# Tuning a minibinder against a thioredoxin

Target, thiol reductase thioredoxin (possibly one domain of it): MNQFLEDIKDLEVTTVARAQEALDNKETATFFIGRKTCPYCRKFAGTLAVVVAETKAHIYFINSEEPSQLNELQEFRSRYGIPTVPGFVHVADGQIDVRCDSSMSAQEIKEFAGL

Starting minibinder, 63 residues: QLSREEKKKLILQIKRSMRYYFYKFMDENFGPGINEKRAEKIHKIFIKLSKKIMKYLYKKLLQ

In silico complex, binder last:
Amino acid sequence: MNQFLEDIKDLEVTTVARAQEALDNKETATFFIGRKTCPYCRKFAGTLAVVVAETKAHIYFINSEEPSQLNELQEFRSRYGIPTVPGFVHVADGQIDVRCDSSMSAQEIKEFAGL
Amino acid sequence: QLSREEKKKLILQIKRSMRYYFYKFMDENFGPGINEKRAEKIHKIFIKLSKKIMKYLYKKLLQ
């Protein structure tokens, strides 16, 4: 069993378009952008899994290796300042906040995502 | 002989290639020796330079 797939099992797999929609519609939503082949994404996913189990938060996952949306993701990353994966994105009230830090603690993740 | 539409397609392909290799590099090499602050700085520089390159290509190929 791939530990990354276990750690993201309770996240909702989604698209860049969903993230743009959430921002445009002033929704509150949180997105993890990453891939299983990235060691820092695997580290972040482990910490995120603890937070999701504790809080039951609804958090999205965007697969950065998904071929069908590579151009869209690159445009989104350019527009909103997402230089690396793991990318952790929180949108609320038309505002977008980004952290690209695989070493975020569970507490930092909760505070970033308003949990 | 390239039409205007073929020139636009070439310019788009160049933009997409620059982004592809840039993010591939960042995603594969970020971590060892690069922190979040440095990654943000490199990213801002890339965005500024890529815009200048695209503006130049547009001027030279579509004017």

The target's site combines a helical face, including Asn71, Gln74, Glu75, Arg77 and Ser78, with loops at Gly81–Pro86 and Cys100–Ser103. Arg35 and Tyr40 complete it. The binder presents two helices joined by a loop.

All structures and binding effects here are predicted rather than measured. Each round is compared with the working design, the best so far.

## Round 1

Q: Binder Arg19 rests on target Gln74 and Glu75, Phe30 grazes Tyr40 and Thr84, and Ile47 meets Ser78. Do R19T, F30S and I47H improve the grip?

A: No, predicted binding stays roughly level. Binder His47 adds a hydrogen bond to target Ser78 while Thr19 loses Glu75, possibly an even trade.

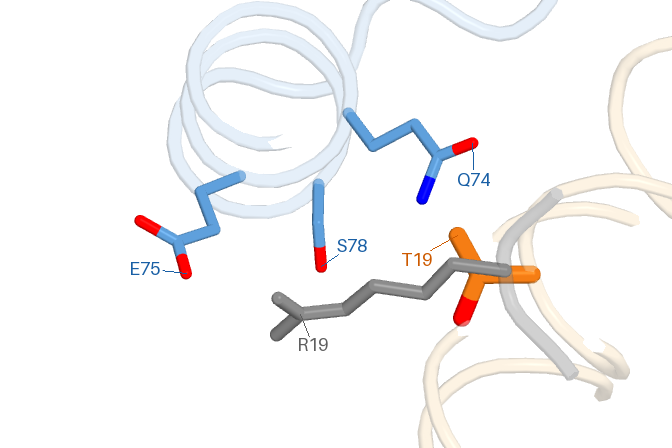
R19T near target Gln74, Glu75 and Ser78, with the old side chain gray, the new one orange and target residues blue. The close-ups each come from a single predicted structure, whose polar contacts are dashed; the text follows the consensus of the predictions, so the two can differ.

## Round 2

Q: Binder Glu28 has no steady partner, Phe30 makes only glancing contact, and Glu36 engages target Arg99 and Cys100 near like-charged Asp101. E28N, F30H and E36S: gain, loss or wash?

A: A predicted wash. Binder Asn28 and His30 add hydrogen bonds to target Arg35, Tyr40 and Val85, perhaps offset by Ser36 losing the Arg99 salt bridge and most Cys100 contact.

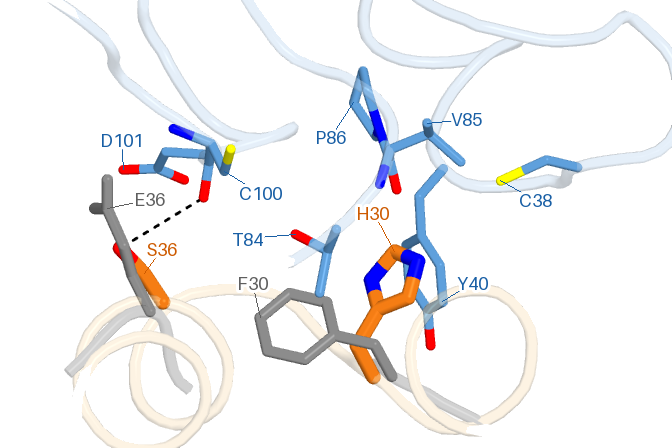
F30H and E36S near target Tyr40, Val85 and Cys100.

## Round 3

Q: Binder Tyr23 lies against target Gln74 and Arg77, Met26 against Thr84, and His43 against Gly81–Pro83. Weaker or stronger with Y23T, M26Y and H43T?

A: Much weaker in the prediction, with no reliable binding position. Replacing two interface rings with small threonines may remove essential packing, though M26Y could contribute.

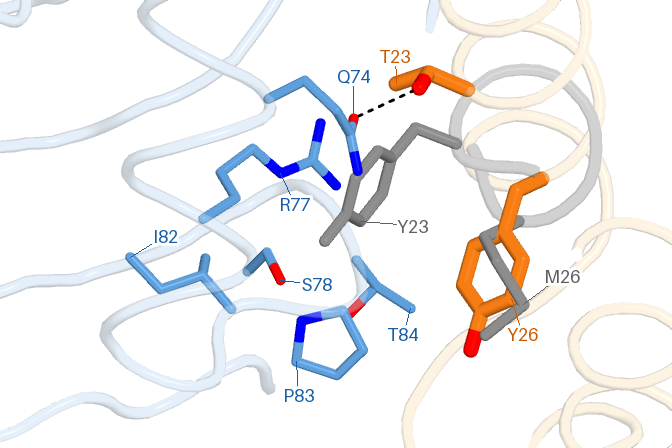
Y23T and M26Y near target Gln74, Arg77 and Thr84.

## Round 4

Q: Binder Tyr20 and Phe30 only brush the target, while His43 covers its Gly81–Pro83 loop. Do Y20F, F30I and H43S help?

A: No, predicted binding is far worse, and the placement is uncertain. Shrinking His43 again is the likeliest cause, though it is never tested alone.

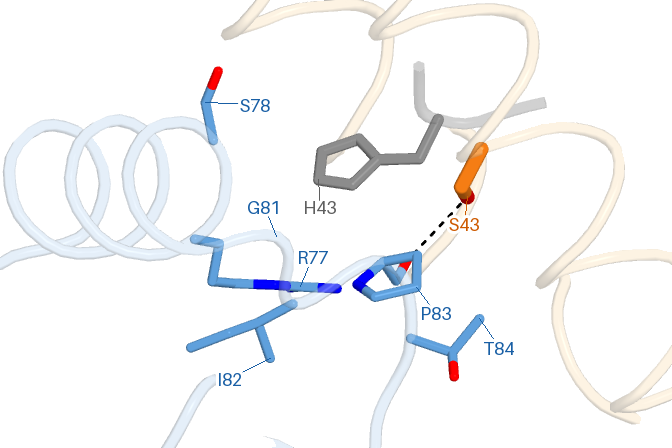
H43S near target Gly81, Ile82 and Pro83.

## Round 5

Q: Binder Pro32 leans on target Tyr40, Glu36 sits by Arg99, Cys100 and Asp101, and Glu40 skims Pro83. A quick check on P32D, E36Q and E40R: gain, loss or wash?

A: A predicted gain, and all three enter the working design. Binder Asp32 keeps target Tyr40 and adds a backbone hydrogen bond to Ser102. Gln36 gives up the salt bridge but stays against Cys100, as Ser36 did not, and its neutrality may ease repulsion from Asp101. Arg40 makes little contact here. No single mutation can take the credit.

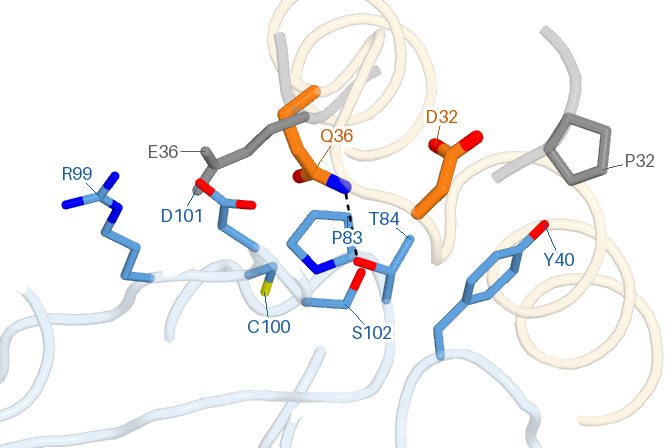
E36Q and P32D near target Tyr40, Cys100, Asp101 and Ser102.

## Round 6

Q: Binder Tyr20 grazes target Gln74, Gly33 grazes Cys100 and Asp101, and Gln36 presses on Cys100. Weaker or stronger with Y20W, G33A and Q36M?

A: Far weaker, as modelled. Binder Met36 still meets target Cys100, although Asp27 loses its packing on Arg35. Such modest contact changes do not explain the drop.

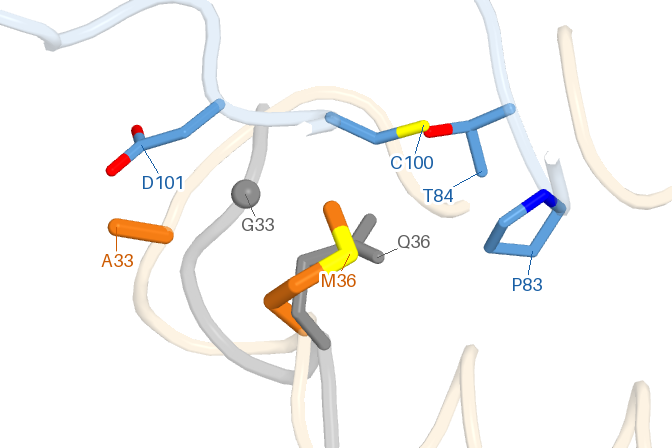
Q36M and G33A near target Cys100 and Asp101.

## Round 7

Q: Binder Arg19 touches target Gln74 and now forms a salt bridge with Glu75. Does R19A make the binder stick better?

A: Yes, predicted binding improves, and the mutation is kept. Binder Ala19 retains only the contact with target Gln74, so contacts leave the gain unexplained. Alanine favors helices, and an exposed salt bridge may repay little of the cost of immobilizing arginine.

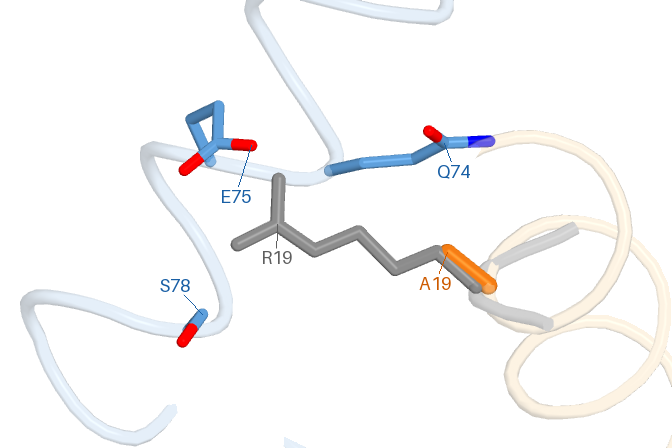
R19A near target Gln74 and Glu75.

## Round 8

Q: Binder Arg16 hydrogen-bonds to target Asn71, Ala19 meets Gln74, and Asp32 engages Tyr40 and Ser102. R16S, A19H and D32M: gain, loss or wash?

A: A large predicted loss. Binder Ser16 keeps the bond to target Asn71 without the packing, and Met32 loses the Ser102 bond. Either could matter, as could the bulkier His19.

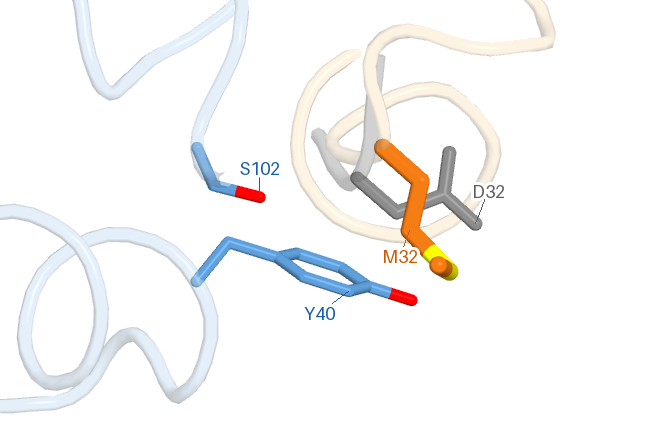
D32M near target Tyr40 and Ser102.

## Round 9

Q: Binder Arg16 both packs against and hydrogen-bonds to target Asn71. Weaker or stronger with R16H alone?

A: Neither, by prediction, so arginine stays. Binder His16 preserves both interactions and adds a backbone hydrogen bond to target Gln74. A full positive charge seems unnecessary here.

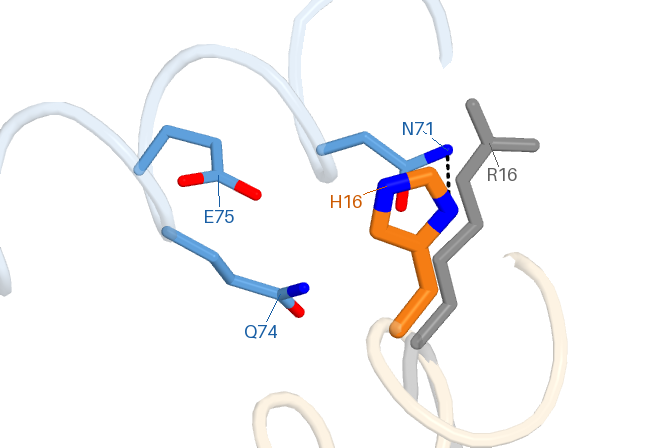
R16H near target Asn71 and Gln74.

## Round 10

Q: Binder Tyr23 rests on target Gln74 and Arg77, Asp27 forms salt bridges with Arg35 and Arg77, and Phe30 skims Thr84. Do Y23N, D27N and F30L tighten the fit?

A: No, computed binding is much worse. Binder Asn23 hydrogen-bonds to target Gln74 but loses the ring's packing. Asn27 keeps a bond to the Val85 backbone but neither salt bridge. Both losses plausibly hurt.

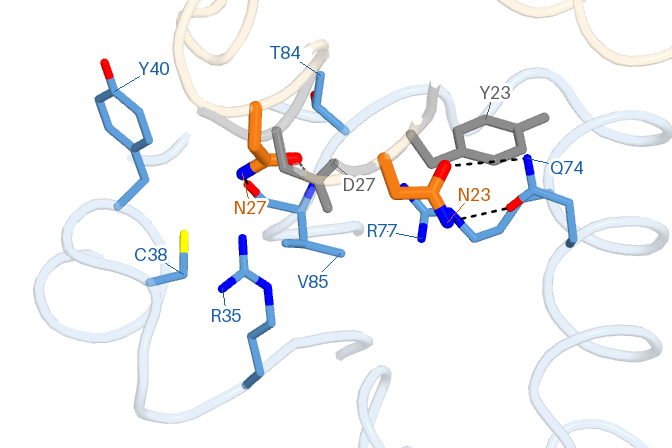
D27N and Y23N near target Arg35, Gln74, Arg77 and Val85.

## Round 11

Q: Binder Tyr58, in the second helix, has no lasting target contact. Is Y58K a gain, loss or wash?

A: A wash in the prediction. Lysine finds no partner either, which probably explains the indifference.

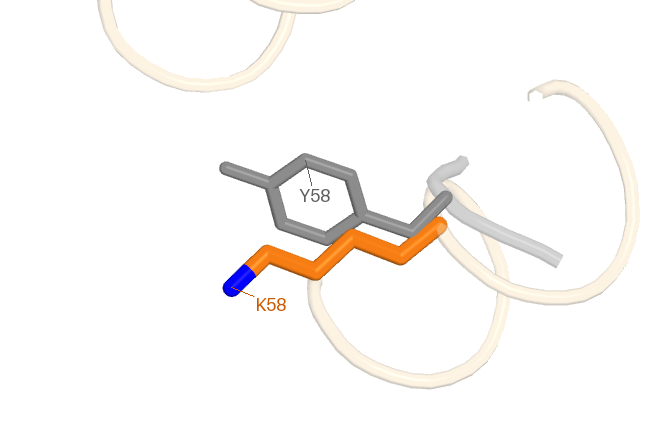
Y58K, with no target residue close enough to draw.

## Round 12

Q: Binder Arg16 holds target Asn71, Ala19 touches Gln74, and Gly31 lies lightly against Tyr40, Thr84–Pro86 and Ser102. Weaker or stronger with R16N, A19D and G31A?

A: Weaker, as predicted by the modelling. Binder Ala31 packs on target Tyr40, but hydrogen bonds to Asn71, Ser102 and Thr84 disappear. The added methyl may disturb the binder's loop, and Asp19 may be repelled by target Glu75.

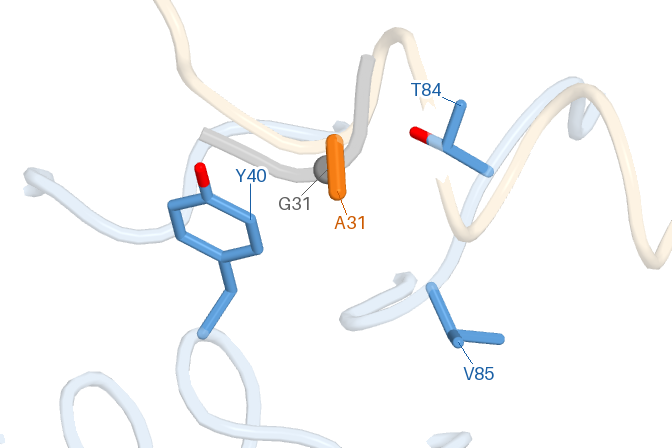
G31A near target Tyr40, Thr84 and Val85.

## Round 13

Q: The binder's loop residue Asn35 has no steady target partner. Does N35L improve binding?

A: No, predicted binding is about the same. Leucine also stays clear of the target, while contacts gained and lost elsewhere appear to cancel.

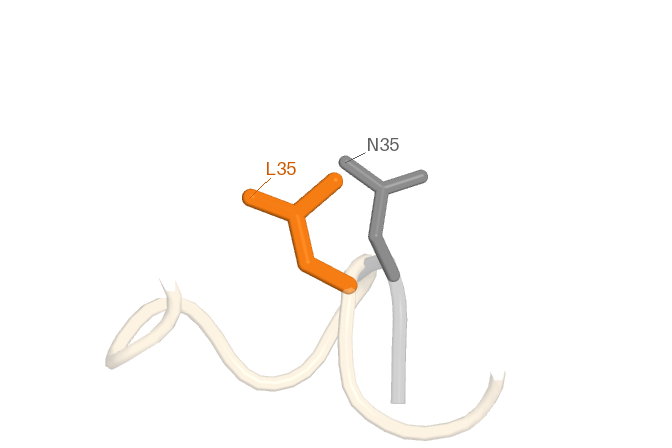
N35L, with no target residue near enough to show.

## Round 14

Q: Binder Tyr23 lies on target Gln74 and Arg77, Asp27 pairs with Arg35 and Arg77, and Gln36 hydrogen-bonds to Thr84 and Cys100. Y23R, D27P and Q36W: gain, loss or wash?

A: A heavy predicted loss, with no dependable arrangement of the complex. Each is suspect: arginine brings like charge toward target Arg77, proline removes the acid and can kink the helix, and tryptophan is much bulkier than glutamine.

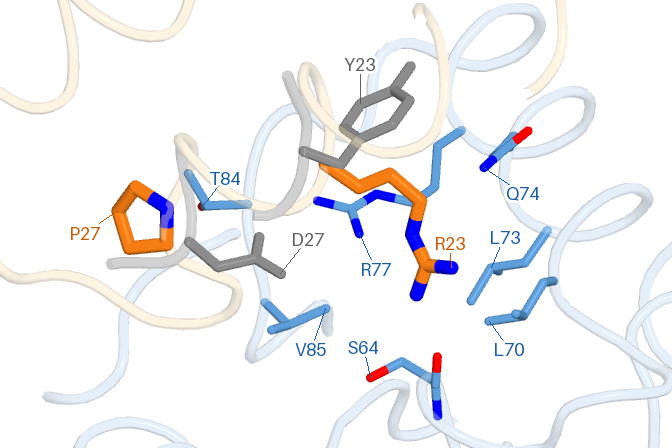
Y23R and D27P, laid onto the earlier design's pose, near target Gln74, Arg77 and Val85.

## Round 15

Q: Binder Arg16 contacts target Asn71, Tyr23 contacts Gln74, Arg77 and Ser78, and Gly31 brushes Tyr40 and the neighboring loops. Weaker or stronger with R16H, Y23R and G31E?

A: Predicted to be far weaker, and the binder cannot be placed with confidence. R16H is tolerated alone, so suspicion falls on losing the tyrosine or crowding the glycine's spot.

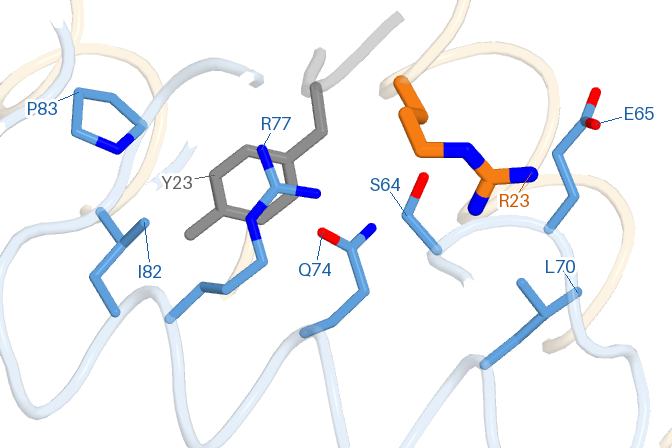
Y23R near target Gln74, Arg77 and Pro83.

## Round 16

Q: Binder Ile47 sits against target Ser78. Does I47V make it hold tighter?

A: No, modelled binding hardly moves. Valine still reaches target Ser78, suggesting the extra carbon matters little.

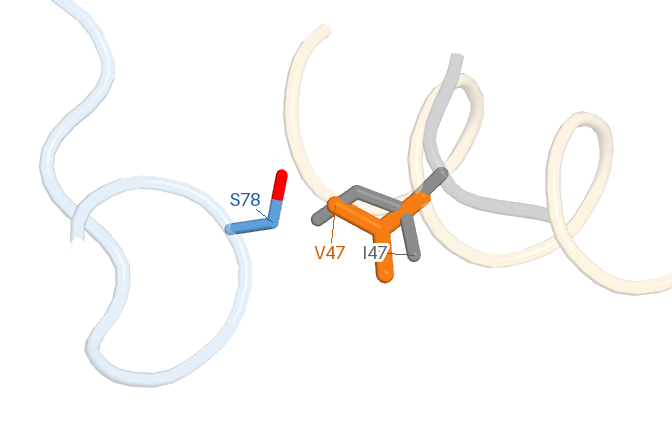
I47V beside target Ser78.

## Round 17

Q: Binder Arg38 makes no consistent target contact. Is R38E a gain, loss or wash?

A: A predicted wash. Glutamate also stays out of contact, so the charge reversal probably goes unfelt.

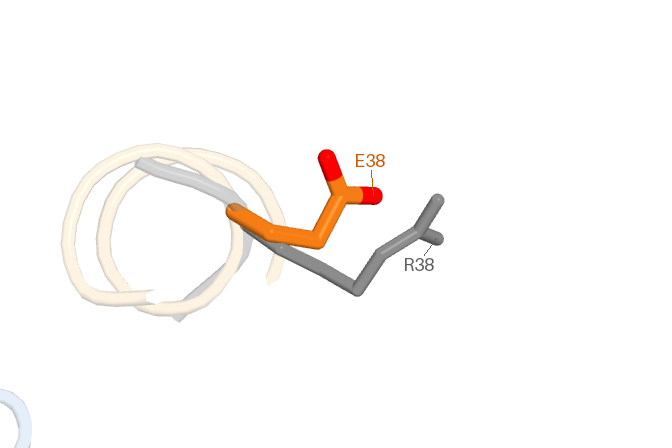
R38E, with no target residue within drawing range.

## What this target wants

The best design comes from round 7 and carries R19A, P32D, E36Q and E40R. Its predicted binding is far better than the starting design's, with a confidently modelled interface.

Final sequence: QLSREEKKKLILQIKRSMAYYFYKFMDENFGDGINQKRARKIHKIFIKLSKKIMKYLYKKLLQ

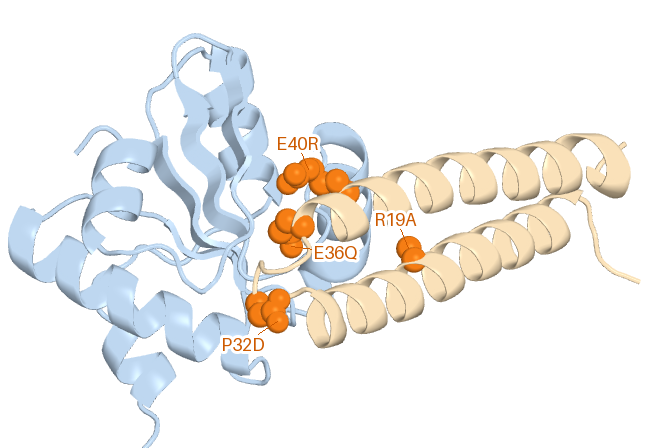
The final complex, with the target pale blue, the binder pale orange and side chains that differ from the start as orange spheres.

On the binder's first helix, the predictions favor aromatic Tyr23 against target Gln74 and Arg77, and acidic Asp27 between target Arg35 and Arg77. Small Ala19 suits target Gln74, while binder Lys15 pairs with Glu75. Position 16 accepts arginine or histidine, both of which pack and hydrogen-bond at target Asn71.

Further along the binder, they favor Asp32 by target Tyr40 and Ser102, and neutral, polar Gln36 by Thr84 and Cys100. Binder His43 covers target Gly81–Pro83, with Met26 and Arg40 also meeting Pro83. Isoleucine or valine at binder position 47 serves for target Ser78.

The predictions disfavor replacing binder Tyr23 or Asp27, shrinking His43, or adding side chains at Gly31 and Gly33, although each warning rests on combined mutations. The single substitutions tried at binder positions 35, 38 and 58, which lack steady target contact, offer no predicted benefit.